Nanobody design against a DUF6879 domain-containing protein

The target is a DUF6879 domain-containing protein from Pseudonocardiaceae, or possibly one domain of it: MTRLHFAIEDFAALFDTVRRSSWRWECQGFYAIDAGELDSWLAGEAVPSTAEDEAWEEYVRGLRAAGIPFERLRVLADPPTDYERWMLAVTDRSLDIGEDVRWVDRSVVARLGDAPAYDYYIFDDDRVLLLEFDDVKNLTGLVLDDGPDVVARHQRWRDIVWPHAVPHVEMVNARK

The starting nanobody, numbered sequentially rather than by an antibody scheme, is: EVQLVESGGGLVQAGGSLRLSCVASGIIGELKIMAWYRQPPGNERDWVATITSKSTNYADSVKGRFTVSRDNAKNTLYLQMNSLEPEDTATYYCWDLEYRIWGQGTLVTVSS

Predicted structure:
């Protein structure tokens, strides 16, 4: 069993190790890195693509071309917050590049119980990337853990919650 | 067969320096993510440093004193250890994420 600590700058290198699948639990409700884009969107301003955006899109399209699932579960309140309205609006682009983004109601998560309070990825069903956030929702650390018991616990939450997840297109259509 | 072989350990006085090497053999392609761990006598293995294609990261206890680097042409990982303290006494192991293998370890003893 190996537990490895990584700097935030290592995130891209960690994605480069994915060979078979990626599944992400998103549960913070707001992420500080998005604050500028959210503010621009609320003001009605266009947000131009960056070189980092283009690199991410190339990566995800490559996974799709290789038949590697790239899945993401997001939590949504009813009614959604301003941040969640923004996330709904920008998720179409994620789908265009090959991400499978789904939503689960916050009330459903509460009823299921025992949801992890932290974000994580399951890579290749054999390791977990834990995301550490500070009190103001800045990402401060990454921890990769391939311990069989750690992987199994995080797979269990995925197996409990993912059947309740609604694909993005269906979620948007249901709110019209 | 993929193997990692560490070398460069030995006895050194406190305040001294050592450079450890880890040579990877039998690999296909390049190793992307590698790490150094150490096992003090009678204790568990502790993380020391990680190197990726983008960055390096260090345990707090070694920041500023240790530097991890690599030579991809030689498939060799290095750990430069400066300002050594008796608490740095351990068997040092290299680790590769892709193959999930350990080297055999190299012993570093720091005398006071």
């Amino acid at each position: 069993m190996t537990r490895l600590h990584f700097a935030i700058e290592d995130f891209a290198a960690l994605f480069d190790t994915v060979r078979r699948s990626s599944w992400r639990w998103e549960c913070q409700g707001f992420y500080a890195i998005d604050a500028g884009e959210l503010d621009s969107w609320l003001a009605g301003e266009a947000v131009p693509s960056t070189a980092e955006d283009e690199a991410w899109e190339e990566y995800v399209r490559g996974l799709r071309a290789a038949g590697i699932p790239f899945e993401r579960l997001r939590v949504l309140a009813d009614p959604p917050t301003d941040y969640e309205r923004w996330m709904l609006a920008v998720t179409d682009r994620s789908l265009d590049i090959g991400e499978d983004v789904r939503w689960v109601d916050r009330s459903v998560v509460a009823r299921l119980g025992d949801a992890p309070a932290y974000d994580y990825y399951i890579f290749d069903d054999d390791r977990v990337l834990l995301l550490e956030f500070d009190d103001v929702k800045n990402l401060t650390g990454l921890v990769l853990d391939d311990g069989p018991d750690v992987v199994a616990r995080h797979q269990r939450w995925r197996d409990i919650v993912w059947p309740h997840a609604v694909p993005h297109v269906e979620m948007v259509n249901a709110r019209k | 067969e993929v193997q990692l072989v560490e070398s460069g350990g030995g006895l050194v006085q406190a305040g001294g320096s050592l450079r450890l090497s880890c040579v990877a053999s039998g690999i296909i392609g390049e190793l992307k993510i590698m790490a150094w761990y150490r096992q003090p006598p009678g204790n568990e293995r502790d993380w020391v440093a990680t190197i990726t294609s983008k960055s390096t990261n260090y345990a707090d206890s070694v920041k500023g004193r240790f530097t991890v680097s690599r030579d991809n042409a030689k498939n060799t990982l290095y750990l430069q250890m400066n300002s050594l303290e008796p608490e740095d006494t351990a068997t040092y192991y290299c680790w590769d994420l892709e193959y999930r293998i350990w080297g055999q370890g190299t012993l570093v003893t720091v005398s006071s």

All structures and binding effects described here are model predictions, and experiments might show something different.

In the first trial, Asn57Val is engineered into the starting design and is predicted to tighten binding greatly. Asn57, in the binder's CDR2, lies against target Phe6. Valine keeps that contact and also reaches target Ala7, while binder Ile33 picks up target Ala13 and binder Ala35 picks up target Leu4. A small nonpolar side chain probably suits the phenyl ring and methyl group at this spot better than a polar amide does. This variant becomes the template, the best design so far, on which further substitutions are made.

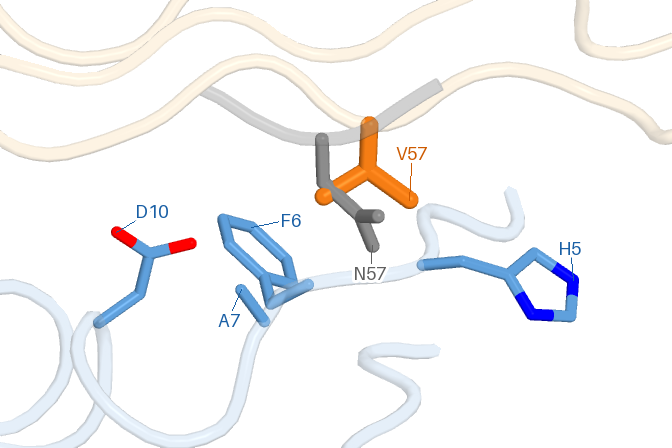
Asn57Val, with the old side chain in gray, the new one in orange, and target His5, Phe6, Ala7 and Asp10 in blue. Each close-up shows one of several predicted models, with close polar atoms joined by dashes; the description keeps to bonds found in a majority of the models.

When Lys54Tyr/Arg100Lys is introduced, the modelled complex is about as tight as before. In CDR2, Lys54 only grazes target Glu9 and Asp10, whereas tyrosine rests on Glu9 and Ala13 of the same helix. In CDR3, Lys100 behaves like the arginine it replaces, forming a salt bridge with target Asp126 while sitting near the positive charge of target Arg127. The two substitutions may each matter little, or they may cancel. Neither is kept.

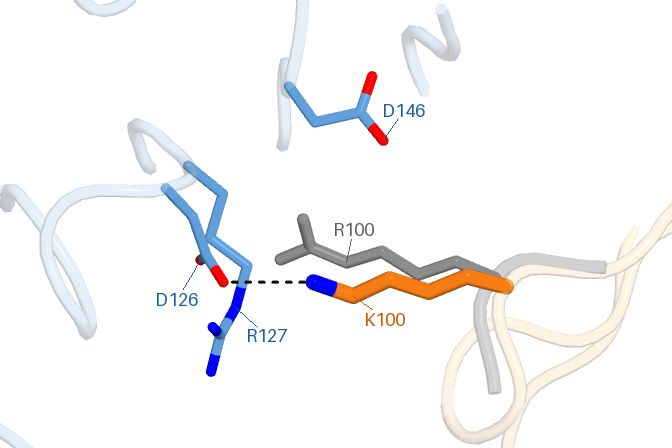
Arg100Lys beside target Asp126, Arg127 and Asp146.

If Lys54Val/Arg100Phe is made, the nanobody is expected to bind better. Val54 settles against target Glu9 and Asp10. Phe100 gives up the salt bridge to target Asp126 and instead lies against target Arg127, plausibly exchanging charge repulsion for a favorable contact between an aromatic ring and arginine. The binder's framework contacts shift too: Tyr37 moves its packing from target Thr2 to Met1, and its hydrogen bond from the backbone of target Arg3 to that of Thr2. Target Leu4 gains binder Trp47 and loses binder Ala35. The trial cannot divide the credit between the substitutions, and both enter the template.

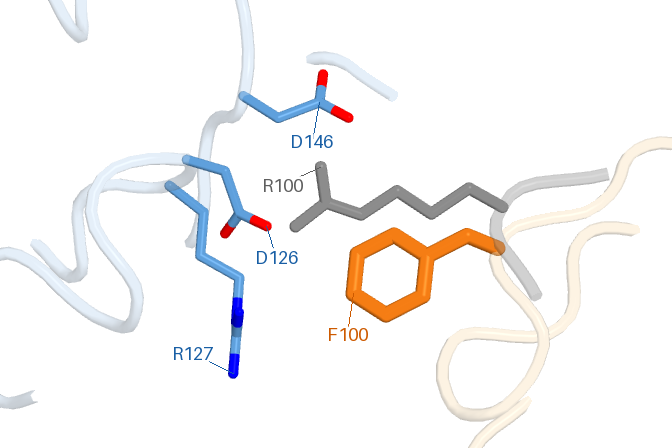
Arg100Phe beside target Asp126, Arg127 and Asp146.

Engineered into this template, Ile33Leu sharply loosens predicted binding. Ile33, in CDR1, touches target Phe6 and Ala13, and the leucine variant cannot be placed on the target with confidence. Since the two side chains match in size and are both nonpolar, the position of the branch may be what matters. The template keeps isoleucine.

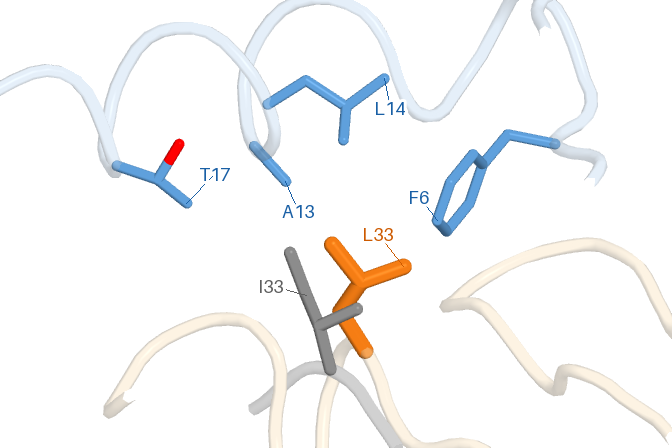
Ile33Leu with target Phe6, Ala13, Leu14 and Thr17.

When Ser55Thr is introduced, the computed complex is much weaker. Ser55, in CDR2, forms a hydrogen bond with target Asp10. Threonine also has a hydroxyl, yet no reliable binding arrangement emerges for it. Its extra methyl group may crowd the site or alter the CDR2 turn, though there are no dependable contacts to confirm this. Ser55 stays.

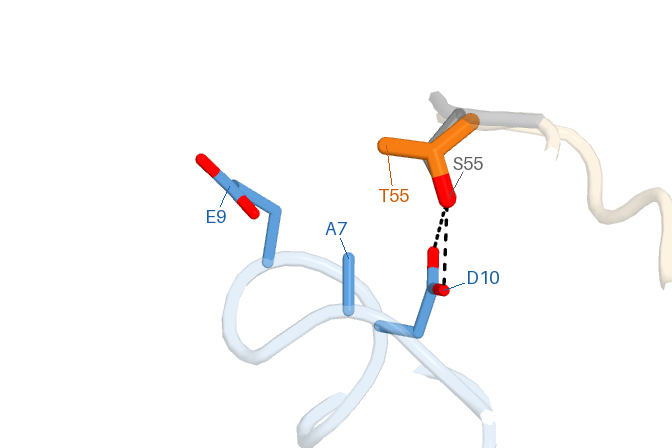
Ser55Thr near target Ala7, Glu9 and Asp10.

If Phe100Gln is made, the nanobody is predicted to bind worse. The ring's contact with target Arg127 disappears, and glutamine finds no lasting partner. Binder Tyr37 returns to its earlier contacts with target Thr2 and Arg3, binder Thr50 loses target Leu4, and binder Val57 gains target His5. A flexible polar chain seems a poor replacement for the flat ring, and the substitution is dropped.

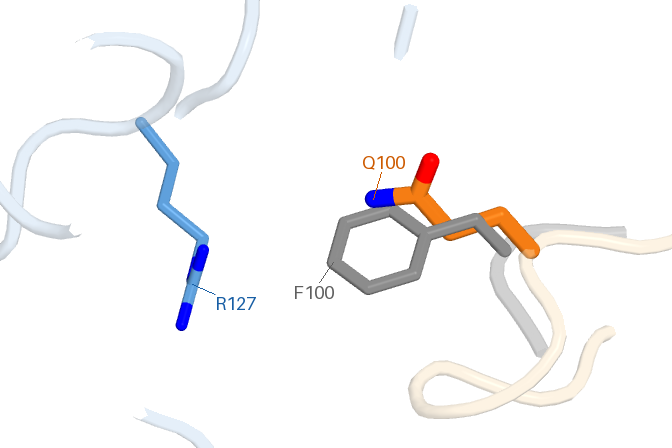
Phe100Gln next to target Arg127.

Built into the template, Trp95Ile greatly weakens modelled binding. Trp95, in CDR3, rests on target Met1, and with isoleucine the nanobody has no well-defined position on the target. The large indole may support the target's N-terminus, the binder's own surface, or both, in a way that a smaller aliphatic group cannot. Tryptophan is retained.

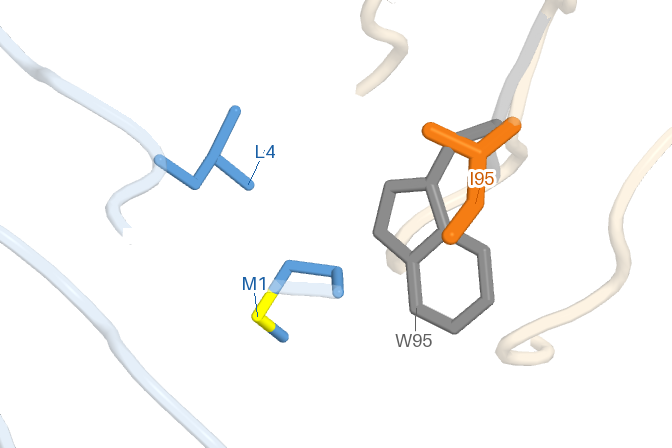
Trp95Ile laid onto the earlier design's pose, with target Met1 and Leu4.

When Ile33Phe is introduced, the predicted complex is far weaker. In place of isoleucine's contacts with target Phe6 and Ala13, there is no trustworthy bound structure. The ring may be too bulky, and together with the leucine result this suggests that the site selects for shape as well as nonpolar character. The template is unchanged.

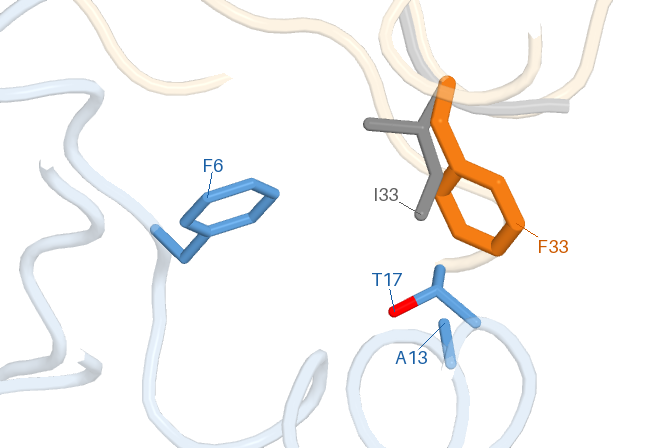
Ile33Phe overlaid on the earlier design's pose, with target Phe6, Ala13 and Thr17.

If Thr52Ser is made, binding is expected to be much worse. Thr52, in CDR2, touches target Phe6 and Asp10 and also forms a hydrogen bond with that aspartate. Serine keeps the hydroxyl and lacks only the methyl group, yet the variant's placement becomes uncertain. That methyl probably supplies packing or holds the hydroxyl in a useful orientation. Thr52 remains.

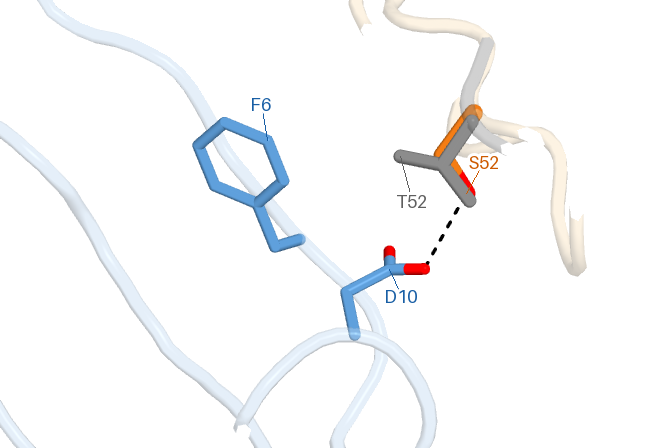
Thr52Ser with target Phe6 and Asp10.

Engineered together, Ile33Phe/Thr52Ile loosens computed binding by a wide margin. Both original side chains contact target Phe6, and no convincing complex is found once they are replaced. Isoleucine keeps threonine's branching but cannot donate its hydrogen bond to target Asp10. Because Ile33Phe alone already causes a large predicted loss, the effect of Thr52Ile cannot be separated out. Neither is carried forward.

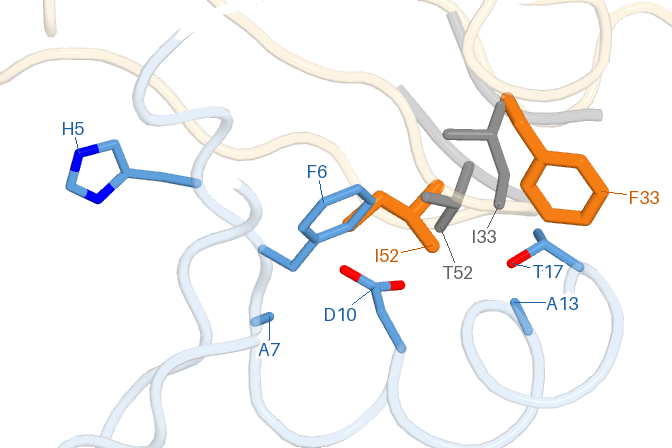
Ile33Phe/Thr52Ile laid onto the earlier design's pose, with target His5, Phe6, Ala7, Asp10, Ala13 and Thr17.

When Val57Asn/Phe100Arg is introduced, the modelled complex is much weaker. Asn57 exchanges valine's packing against target Phe6 and Ala7 for a hydrogen bond to the backbone of target His5. Arg100 regains its salt bridge with target Asp126, along with its closeness to target Arg127. Binder Tyr37 and Trp95 again touch target Thr2, and binder Thr50 loses target Leu4. The polar bonds apparently do not make up for the lost packing. This variant differs from the starting design only by Val54, so that residue alone does not account for the template's advantage. Val57 and Phe100 stay.

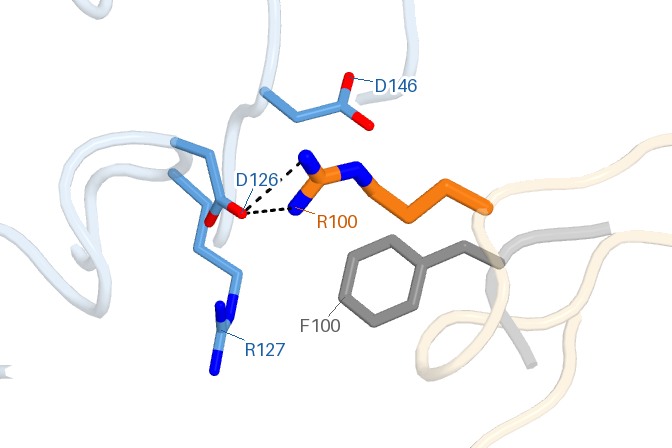
Phe100Arg beside target Asp126, Arg127 and Asp146.

If Thr52Leu/Leu97Val is made, the nanobody is predicted to bind far worse. Leucine at position 52 removes the hydroxyl that bonds to target Asp10 and adds bulk beside target Phe6. Valine at position 97 shortens the CDR3 side chain that reaches target Leu144. Either change could be responsible, and the variant's bound structure is too uncertain to tell them apart. Both are discarded.

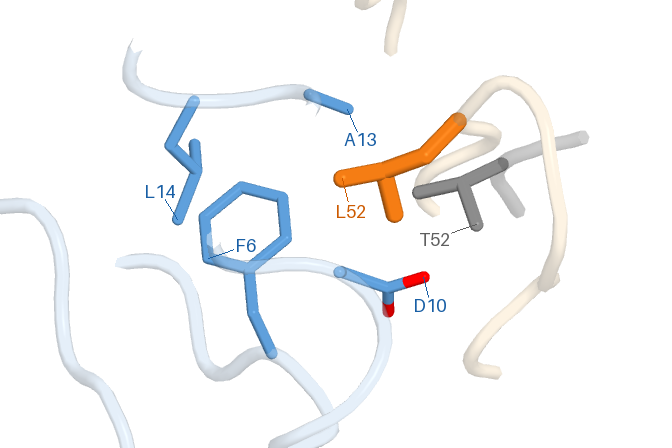
Thr52Leu with target Phe6, Asp10, Ala13 and Leu14.

Placed in the template, Phe100Gly loosens predicted binding. Glycine has no side chain to lay against target Arg127 and makes no persistent contact with the target. The hydrogen bond from binder Tyr37 also moves from the backbone of target Thr2 to that of Arg3. As with glutamine, the result suggests that phenylalanine contributes something beyond the absence of a positive charge. Glycine is not adopted.

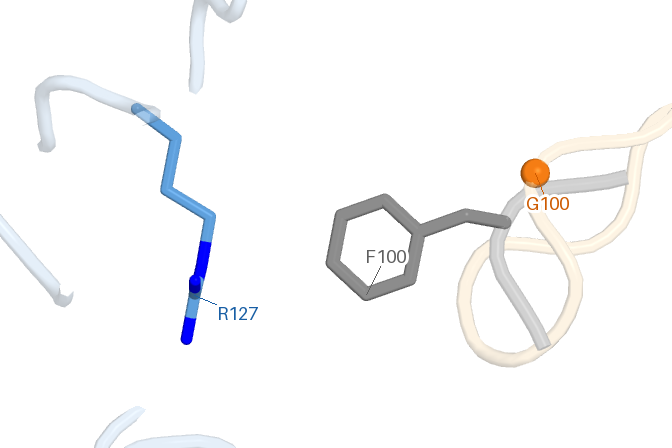
Phe100Gly next to target Arg127.

When Ser55Lys is introduced, the computed complex is far weaker. Lysine might seem a good match for target Glu9 and Asp10, but it replaces serine's short hydrogen bond to Asp10 and leaves no credible binding geometry. Taken with the threonine result, this points to a position with little room for anything larger than serine. The template keeps Ser55.

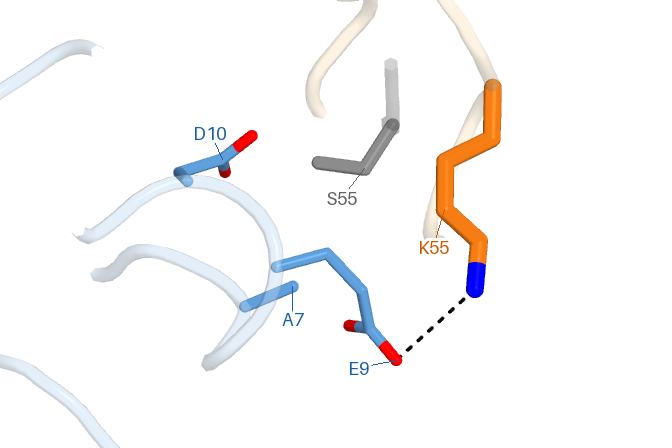
Ser55Lys near target Ala7, Glu9 and Asp10.

If Phe100Tyr is made, the nanobody is expected to bind much worse. Where phenylalanine lies against target Arg127, tyrosine only brushes that residue and target Asp146. Binder Tyr37 returns to target Thr2 and Arg3, binder Trp95 gains target Thr2, and binder Thr50 loses target Leu4. The added hydroxyl may stop the ring from seating, but the contacts do not explain why this costs more than removing the ring altogether. Phe100 is kept.

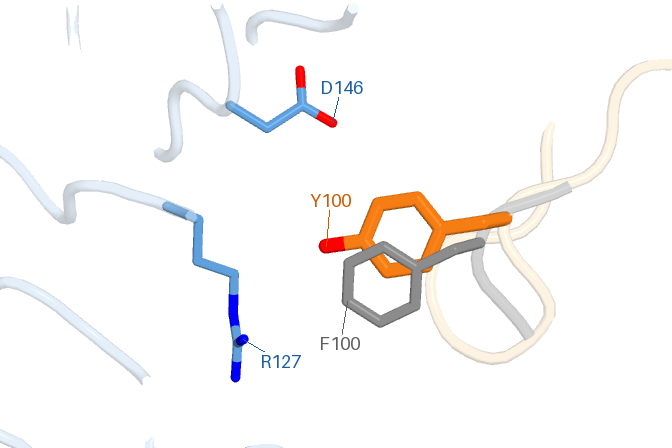
Phe100Tyr with target Arg127 and Asp146.

The best design overall carries Lys54Val/Asn57Val/Arg100Phe. It has a confidently modelled interface and is predicted to bind far better than the starting nanobody.

Its sequence is: EVQLVESGGGLVQAGGSLRLSCVASGIIGELKIMAWYRQPPGNERDWVATITSVSTVYADSVKGRFTVSRDNAKNTLYLQMNSLEPEDTATYYCWDLEYFIWGQGTLVTVSS

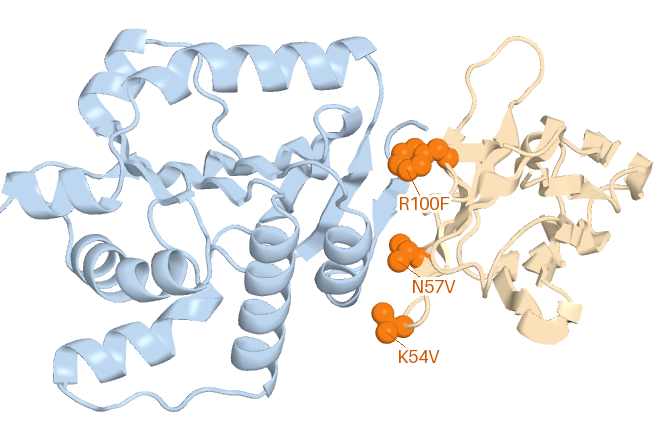
The whole final complex, with the target in pale blue, the binder in pale orange, and the side chains that differ from the start as orange spheres.

The predictions favor a binder that covers the target's N-terminal stretch, from Met1 to Ala7, and the helix that follows. Target Phe6 is central, surrounded by binder Ile33, Thr50, Thr52 and Val57, all compact side chains branched at the beta carbon. Valine at binder position 57 is the clearest single gain. Target Asp10 appears to want small hydroxyl donors, specifically binder Thr52 and Ser55, with Val54 alongside. Binder Tyr37, Trp47, Trp95 and Trp102 provide an aromatic surface for target Met1, Leu4 and His5, and binder Tyr37 and Thr50 add hydrogen bonds to the target's backbone. In CDR3, Leu97 meets target Leu144, and an unsubstituted phenyl ring at position 100 is preferred against target Arg127.

The predictions argue against leucine or phenylalanine at binder position 33, trimming Thr52 to serine, enlarging Ser55, and replacing Trp95 with isoleucine. At position 100, glutamine, glycine and especially tyrosine fall short of phenylalanine, and a positive charge shows no advantage in the combinations tried. Even conservative substitutions call for caution here, since one methyl or hydroxyl group can bring a large loss in predicted binding.